# Mutating a nanobody against a sigma-70 family factor

A tryptophan on one of the target's helices, with a phenylalanine and a tyrosine nearby, gives this binding site an aromatic face. The target is a sigma-70 family RNA polymerase sigma factor from Acidobacteriota, and the binder is a 126-residue nanobody. All structures and outcomes here are model predictions, untested by experiment.

Target sequence: MTSSDAELVQRCQKGDQQAWAEVVRQFSRRIYNLAFRFTMSHAGAEDLTQEVFIRVYRSLDQYDPSLGDLSNWLMRLARNLIIDDYRKRQRTPTDSSDDLADHEYHLPAASDSPQRTLERQERRLQVLAAINKLSPDLRECVILRDIEELTYQEIVDLLEIPEGTVKSRINRGRIELAKVLRRMKVNPD

Starting nanobody: QVQLVESGGGLVQAGDSLRLSCAASGRTYSGMSAGWFRQALGKEREFVAVIRSSGGTTYYTDSVKGRFTISRDNAKNTVYLQMNSLKPEDTAVYYCARGILVIVPGGGPPWNFDYWGQGTQVTVSS

Structure prediction before any mutation:
Amino acid sequence: MTSSDAELVQRCQKGDQQAWAEVVRQFSRRIYNLAFRFTMSHAGAEDLTQEVFIRVYRSLDQYDPSLGDLSNWLMRLARNLIIDDYRKRQRTPTDSSDDLADHEYHLPAASDSPQRTLERQERRLQVLAAINKLSPDLRECVILRDIEELTYQEIVDLLEIPEGTVKSRINRGRIELAKVLRRMKVNPD
Amino acid sequence: QVQLVESGGGLVQAGDSLRLSCAASGRTYSGMSAGWFRQALGKEREFVAVIRSSGGTTYYTDSVKGRFTISRDNAKNTVYLQMNSLKPEDTAVYYCARGILVIVPGGGPPWNFDYWGQGTQVTVSS
């Protein structure tokens, strides 16, 4: 609701601690998980999440509730920051793959048994490991399209690449992801 | 599932020290930030101390700065709160928590902690 978003934002602008806690509660897990898919590091994901909320704090006066809800604005800002960081790190590579044994921050479903919760975690780890094997250009397109569910045009705008390139990288990324996942599932026998 | 178990609470006298421990069992998220919160009778739960997943950055509420130290041992998936120079106003149920630590300039206390322990009572008599 854009009117309730406007009230929440106004309270944040006045320094209302409960309003900021609500914004953090609503968005921090989604931002953390997105950041983790690009960094493959809990510390890196936590740092990016922190940087996103600093940017939200500094840019909050730019949010216009007549143009869309807070979620869309905030997540666009988060995606821009995370992608910028990811591309910067590709120009100055570091060895950060040691966190693959850990997994994304997820709450168990209320209906899940402990065994089913464990099974879901193992599948998430396999998908994350497969994503980590994609080239950087393919990885960003697959994450943005298949996990974040952005439209092709939104990916064009975010990555500043032609639509044909987006479509080609998504297709190639899906093919490569399927190959990696097949090796993990079929070959372990 | 993550289960958090606090230990180390009890009855002590003003000026004493106490060390709380919080062990995670079951499926663990050793990469999460952690914190200690407390709730005195009839009061709202308040933040006491938080520590980032890497262990390098800590943050304390003003009333415990210099007296309490949060630390973590990621190999044991355990978070500690060393409480020195205890005062009667420190009497509370202490909860450990894990989640995503966010600090916002000019905003409120920095946390999104979804995993909570059942709490351990600390009572400080004068």
């Amino acid at each position: 609701m854009t009117s309730s978003d406007a009230e929440l934002v106004q309270r944040c602008q006045k320094g209302d601690q409960q309003a900021w806690a609500e914004v953090v509660r609503q968005f921090s897990r989604r931002i953390y998980n997105l950041a983790f898919r690009f960094t493959m590091s809990h510390a890196g994901a936590e740092d990016l999440t922190q940087e996103v909320f600093i940017r939200v704090y500094r840019s909050l006066d730019q949010y216009d509730p007549s143009l869309g809800d807070l979620s869309n604005w905030l997540m666009r800002l988060a995606r821009n920051l995370i992608i910028d960081d990811y591309r910067k790190r590709q120009r100055t590579p570091t060895d950060s793959s040691d966190d693959l044994a850990d997994h994304e921050y997820h709450l168990p479903a209320a209906s899940d048994s402990p065994q089913r919760t464990l099974e879901r975690q193992e599948r998430r780890l396999q998908v994350l490991a497969a994503i980590n094997k994609l080239s950087p250009d393919l990885r960003e397109c697959v994450i943005l399209r298949d996990i974040e569910e952005l439209t092709y045009q939104e990916i064009v705008d975010l990555l500043e690449i032609p639509e044909g390139t987006v479509k080609s990288r998504i297709n190639r990324g899906r093919i490569e992801l399927a190959k990696v996942l097949r090796r993990m599932k079929v070959n372990p026998d | 599932q993550v289960q958090l178990v606090e230990s180390g609470g009890g009855l002590v006298q003003a000026g004493d020290s106490l060390r709380l421990s919080c062990a995670a069992s079951g499926r663990t998220y050793s990469g999460m930030s952690a914190g200690w919160f407390r709730q005195a009778l009839g009061k709202e739960r308040e933040f006491v101390a938080v520590i980032r997943s890497s262990g390098g950055t800590t943050y304390y509420t003003d009333s415990v700065k210099g007296r309490f130290t949060i630390s973590r041992d990621n190999a044991k998936n355990t978070v500690y709160l060393q409480m020195n120079s205890l005062k009667p106003e420190d009497t509370a149920v202490y909860y450990c928590a894990r989640g995503i630590l966010v600090i916002v300039p000019g905003g409120g206390p920095p946390w999104n902690f979804d995993y909570w322990g059942q709490g351990t009572q600390v009572t400080v008599s004068s």

Numbering is sequential along each chain and follows no antibody scheme. The binder's CDR3 loop initially lies across target W20, F53 and Y57, while CDR1 and CDR2 meet polar residues such as target E46 and D102. Each round mutates the running best, beginning with the starting design.

## Round 1: V to W at position 102

V to W at position 102 probably impairs binding severely. The CDR3 valine rests against target V24 and F53, whereas the tryptophan variant yields no reliable bound structure. The indole is likely too large for this space, and valine stays.

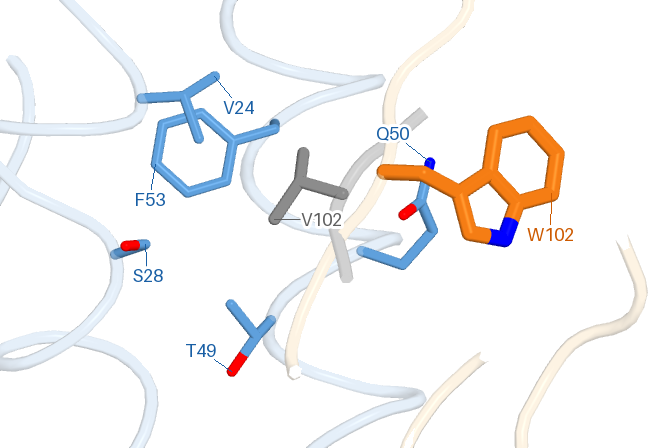
V to W at binder position 102 near target V24, Q50 and F53, with the old side chain gray, the new one orange and target residues blue. Only one of the repeated predictions is pictured each time, with dashes for its possible hydrogen bonds; some don't hold up in repeat predictions, and the text doesn't count them.

## Round 2: V to L at position 104

Carrying V to L at position 104, the binder is predicted to outperform the running best. Valine contacts target W20 and Y57; leucine keeps both and adds F53, suggesting that its extra carbon fills the aromatic patch better. Binder D114 also gains a salt bridge to target R29 while losing a hydrogen bond to target Y105. The mutation is carried forward.

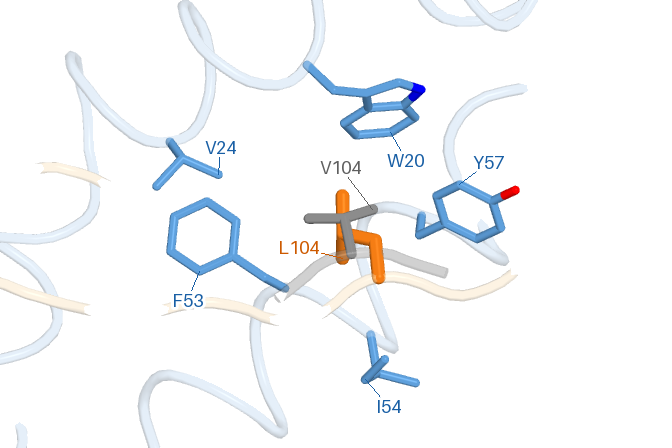
V to L at binder position 104, with target W20, F53 and Y57.

## Round 3: S to H at position 30, D to E at position 114

With S to H at position 30 and D to E at position 114, the modelled grip neither tightens nor loosens. In CDR1, histidine lies against target D102, which serine only grazes. In CDR3, glutamate preserves the salt bridge to target R29. Neither mutation is kept.

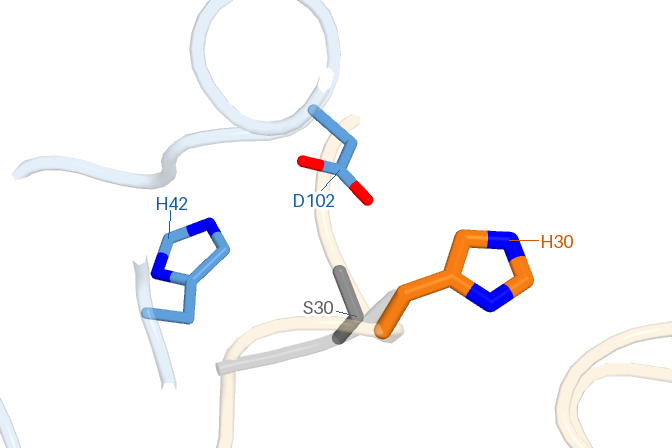
S to H at binder position 30, with target H42 and D102.

## Round 4: S to F at position 30, I to V at position 103

S to F at position 30 with I to V at position 103 is a probable wash. The phenylalanine finds no lasting contact. CDR3 residue 103 hydrogen-bonds to target Q50 through its backbone, which valine does as readily as isoleucine. The running best stands.

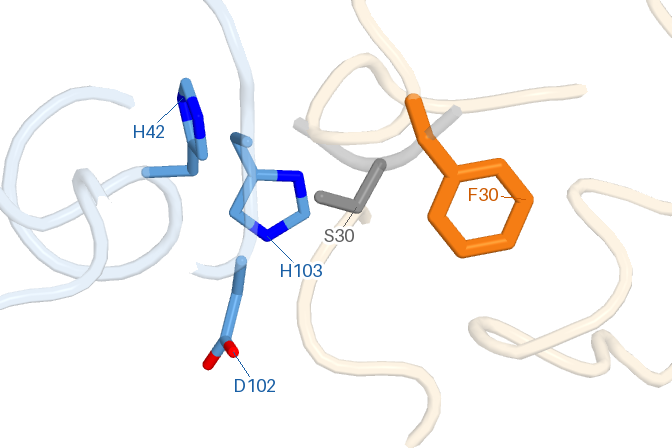
S to F at binder position 30, with target H42, D102 and H103.

## Round 5: G to N at position 108, D to E at position 114

The binder with G to N at position 108 and D to E at position 114 is expected to surpass the running best. CDR3 residue 108 loses its backbone hydrogen bond to target Q17 and now only brushes it. E114 keeps the salt bridge to target R29, and binder Y29 gains contact with target H42. These contacts do not clearly explain the gain, and neither mutation is tested alone. Both are carried forward.

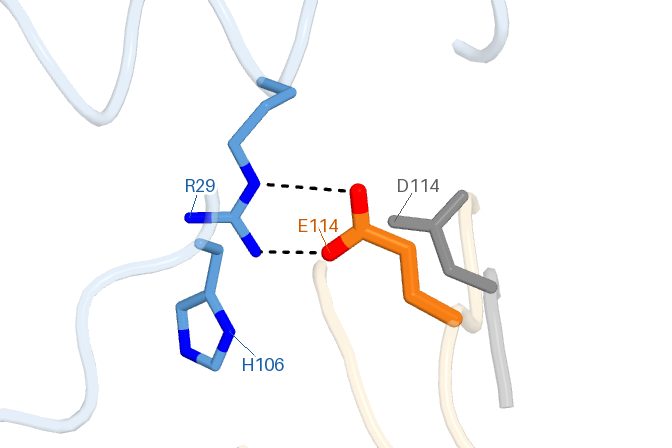
D to E at binder position 114, with target R29 and H106.

## Round 6: L to M at position 104

L to M at position 104 loosens the predicted grip. Methionine still meets target W20, F53 and Y57, but trades I54 for V24. Both side chains are hydrophobic, so branched leucine may simply fit better than a flexible, straight chain. Leucine stays.

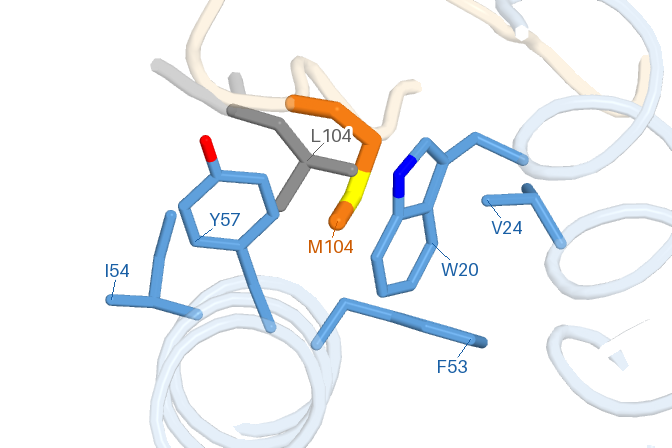
L to M at binder position 104, with target W20, V24, F53, I54 and Y57.

## Round 7: I to L at position 103, G to T at position 107

I to L at position 103 with G to T at position 107 is a probable impairment. The backbone bond from residue 103 to target Q50 survives, and threonine presses against target Q17, which glycine hardly reaches. Binder Y29 loses target H42. Replacing glycine could strain CDR3, but the two effects cannot be separated, and both mutations are dropped.

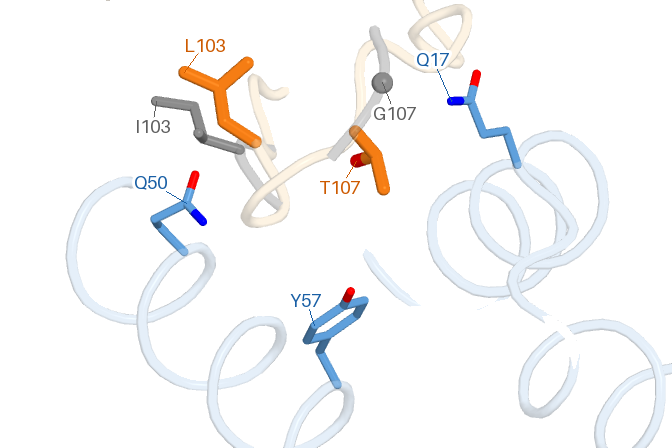
I to L at binder position 103 and G to T at position 107, with target Q17, Q50 and Y57.

## Round 8: T to I at position 28, P to F at position 110

Bearing T to I at position 28 and P to F at position 110, the binder is predicted to beat the running best. CDR1 residue 28 only skims target D102, before and after. In CDR3, proline covers target A21 and V24, and phenylalanine extends that cover to Q17 and W20. Burying more of this helix is a plausible cause, though no variant isolates it. Both mutations are carried forward.

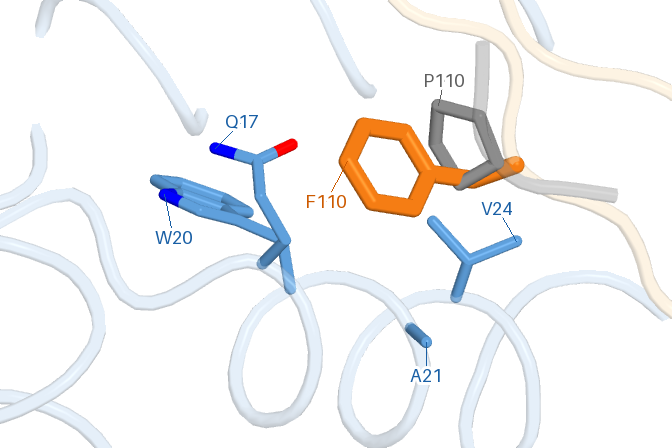
P to F at binder position 110, with target Q17, W20, A21 and V24.

## Round 9: Y to W at position 29

The computed grip is essentially unchanged by Y to W at position 29. The CDR1 tryptophan keeps tyrosine's contact with target H42, and adds contact with target A43 and a backbone-to-backbone hydrogen bond with target D102. These additions bring no evident benefit, so tyrosine stays.

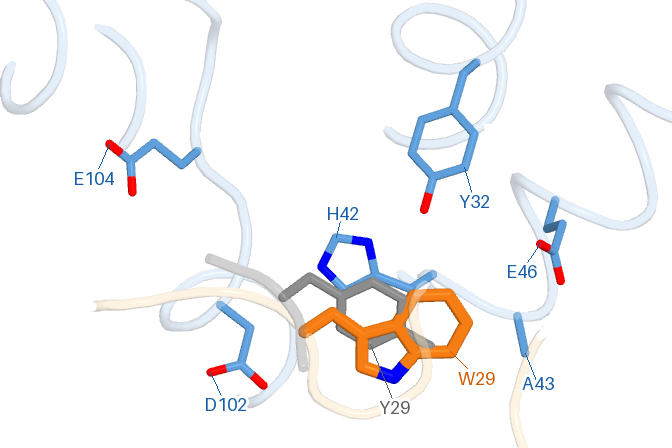
Y to W at binder position 29, with target H42, A43 and D102.

## Round 10: I to F at position 103

I to F at position 103 probably makes no difference to binding. The backbone bond to target Q50 persists and the ring finds no partner, suggesting that this side chain points away from the target. Isoleucine is retained.

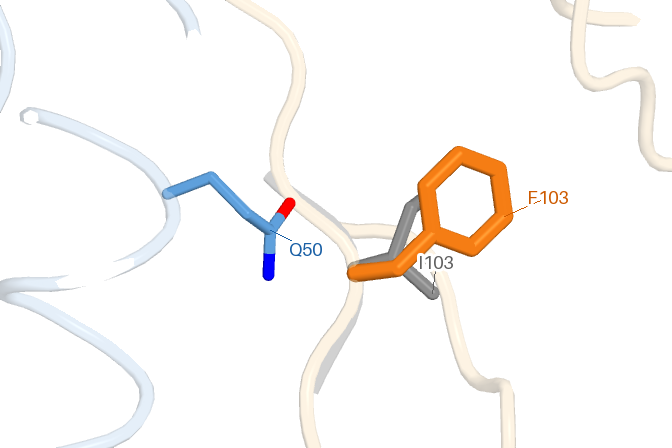
I to F at binder position 103, with target Q50.

## Round 11: I to P at position 103, L to V at position 104

With I to P at position 103 and L to V at position 104, the binder falls far below the running best in predicted binding. No dependable complex emerges. Proline lacks an amide hydrogen and restricts the backbone, which could disrupt the bond to target Q50. Valine also reverses the gain of round 2, so both may contribute. The pair is discarded.

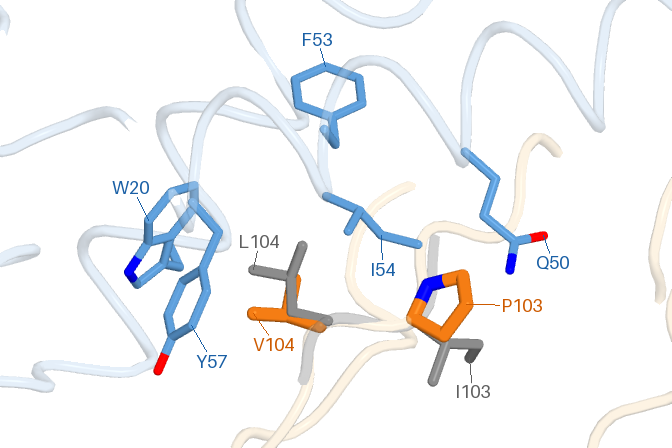
I to P at binder position 103 and L to V at position 104, with target W20, Q50, F53 and Y57.

## Round 12: I to W at position 100, E to L at position 114

The modelled grip weakens with I to W at position 100 and E to L at position 114. In CDR3, isoleucine nestles against target S28, R29 and Y32, while tryptophan keeps only the last two. Leucine touches target R29 but cannot pair with its charge. Poorer fit, the lost salt bridge or both may be responsible, and neither mutation is kept.

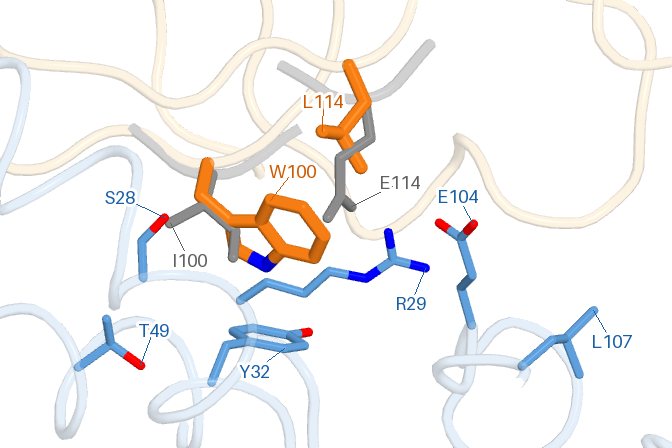
I to W at binder position 100 and E to L at position 114, with target S28, R29 and Y32.

## Round 13: I to W at position 103

I to W at position 103 is probably neutral for binding. Even this large side chain leaves the backbone bond to target Q50 intact and adds no contact of its own, consistent with an outward-facing position. The running best is unchanged.

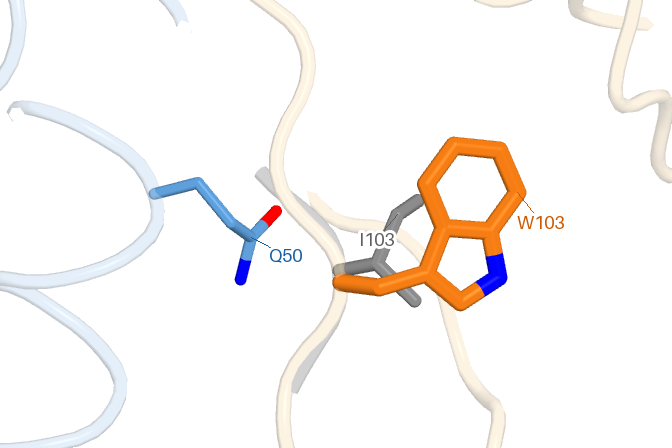
I to W at binder position 103, with target Q50.

## Round 14: S to Y at position 53, I to T at position 103

The variant with S to Y at position 53 and I to T at position 103 is expected to match the running best. In CDR2, serine's hydrogen bond to target E46 gives way to a backbone bond, and the tyrosine ring meets target H42 and A43. Threonine maintains the backbone bond to target Q50. The exchange appears even and is not adopted.

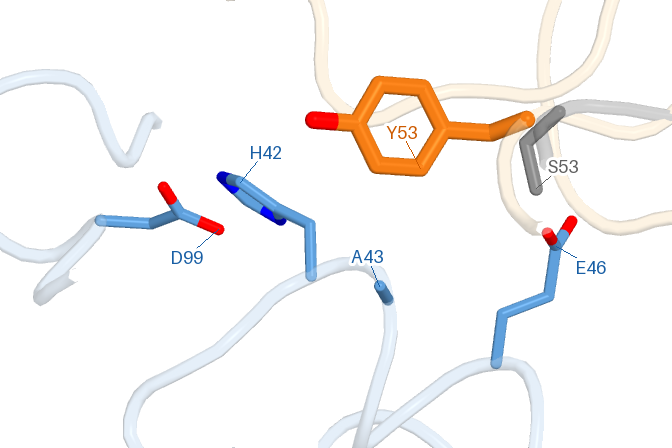
S to Y at binder position 53, with target H42, A43 and E46.

## Round 15: R to G at position 52, N to I at position 108

The predicted grip holds level with R to G at position 52 and N to I at position 108. Glycine gives up the CDR2 arginine's salt bridge to target D47 and its contact with target Q50. Isoleucine, like asparagine, scarcely reaches target Q17. The salt bridge may be worth little, unless the second mutation offsets its loss. Neither is kept.

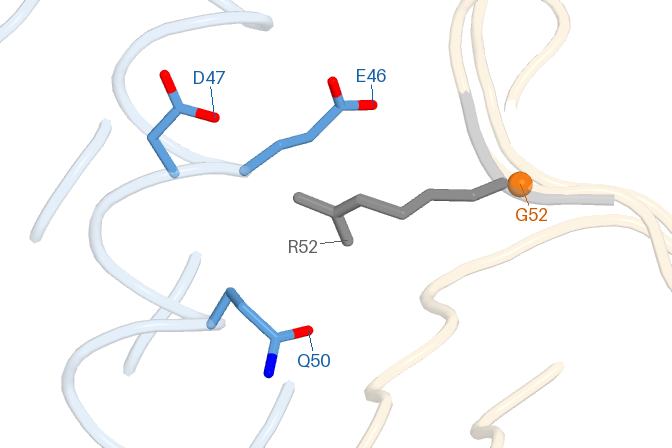
R to G at binder position 52, with target E46, D47 and Q50.

## Round 16: Y to P at position 29, L to R at position 104

Y to P at position 29 with L to R at position 104 probably impairs binding. Proline still contacts target H42. Arginine keeps target W20 and Y57 but loses F53. Placing a charge in this hydrophobic patch is a likely cost, although proline may also disturb CDR1. Both are dropped.

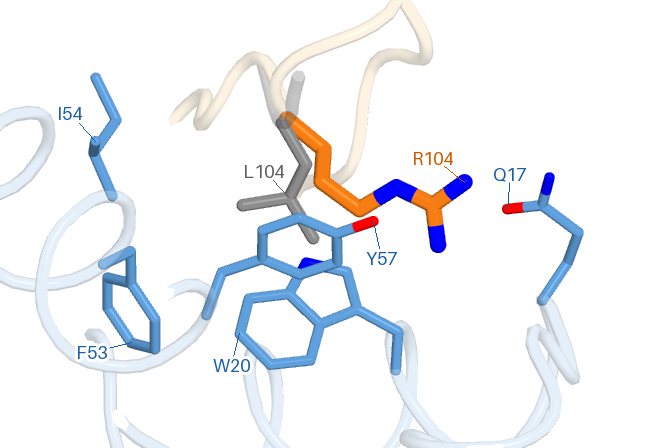
L to R at binder position 104, with target W20, F53 and Y57.

## The best design

The overall best comes from round 8 and is predicted to bind far better than the start, with a confidently modelled interface. It carries I28, L104, N108, F110 and E114.

Final sequence: QVQLVESGGGLVQAGDSLRLSCAASGRIYSGMSAGWFRQALGKEREFVAVIRSSGGTTYYTDSVKGRFTISRDNAKNTVYLQMNSLKPEDTAVYYCARGILVILPGGNPFWNFEYWGQGTQVTVSS

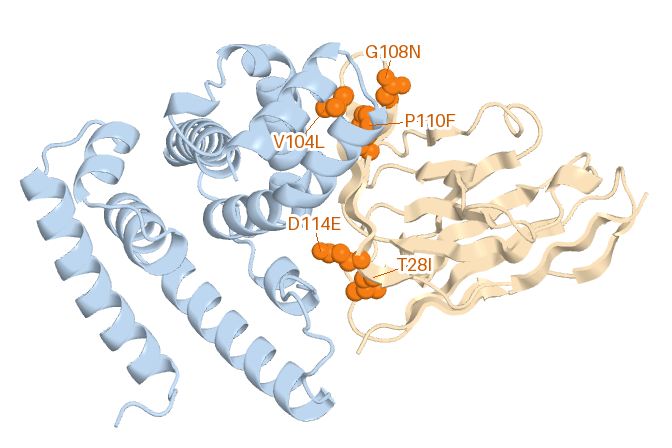
The final complex, with the target pale blue, the binder pale orange and side chains that differ from the start as orange spheres.

## What the target wants from a binder

The predictions favor a CDR3 that fits closely against the target's hydrophobic helical surface. Binder position 102 suits a compact valine against target V24 and F53. Position 104 prefers leucine to valine or methionine against target W20, F53 and Y57, with binder P105 covering target I54 and Y57. Phenylalanine at 110 over target W20, isoleucine at 100 beside target Y32 and an acid at 114 facing target R29 also appear favorable, though each is tested only alongside another mutation.

Binder position 103 works through its backbone bond to target Q50 and accepts even large aromatic side chains. Changes at CDR1 and CDR2 positions 29, 30, 52 and 53 bring no predicted gain, even when they add contacts.

The predictions argue most directly against tryptophan at binder position 102 and methionine at 104. On the evidence of paired mutations, they also discourage proline at 103, arginine at 104, threonine at 107, tryptophan at 100 and loss of the acid at 114.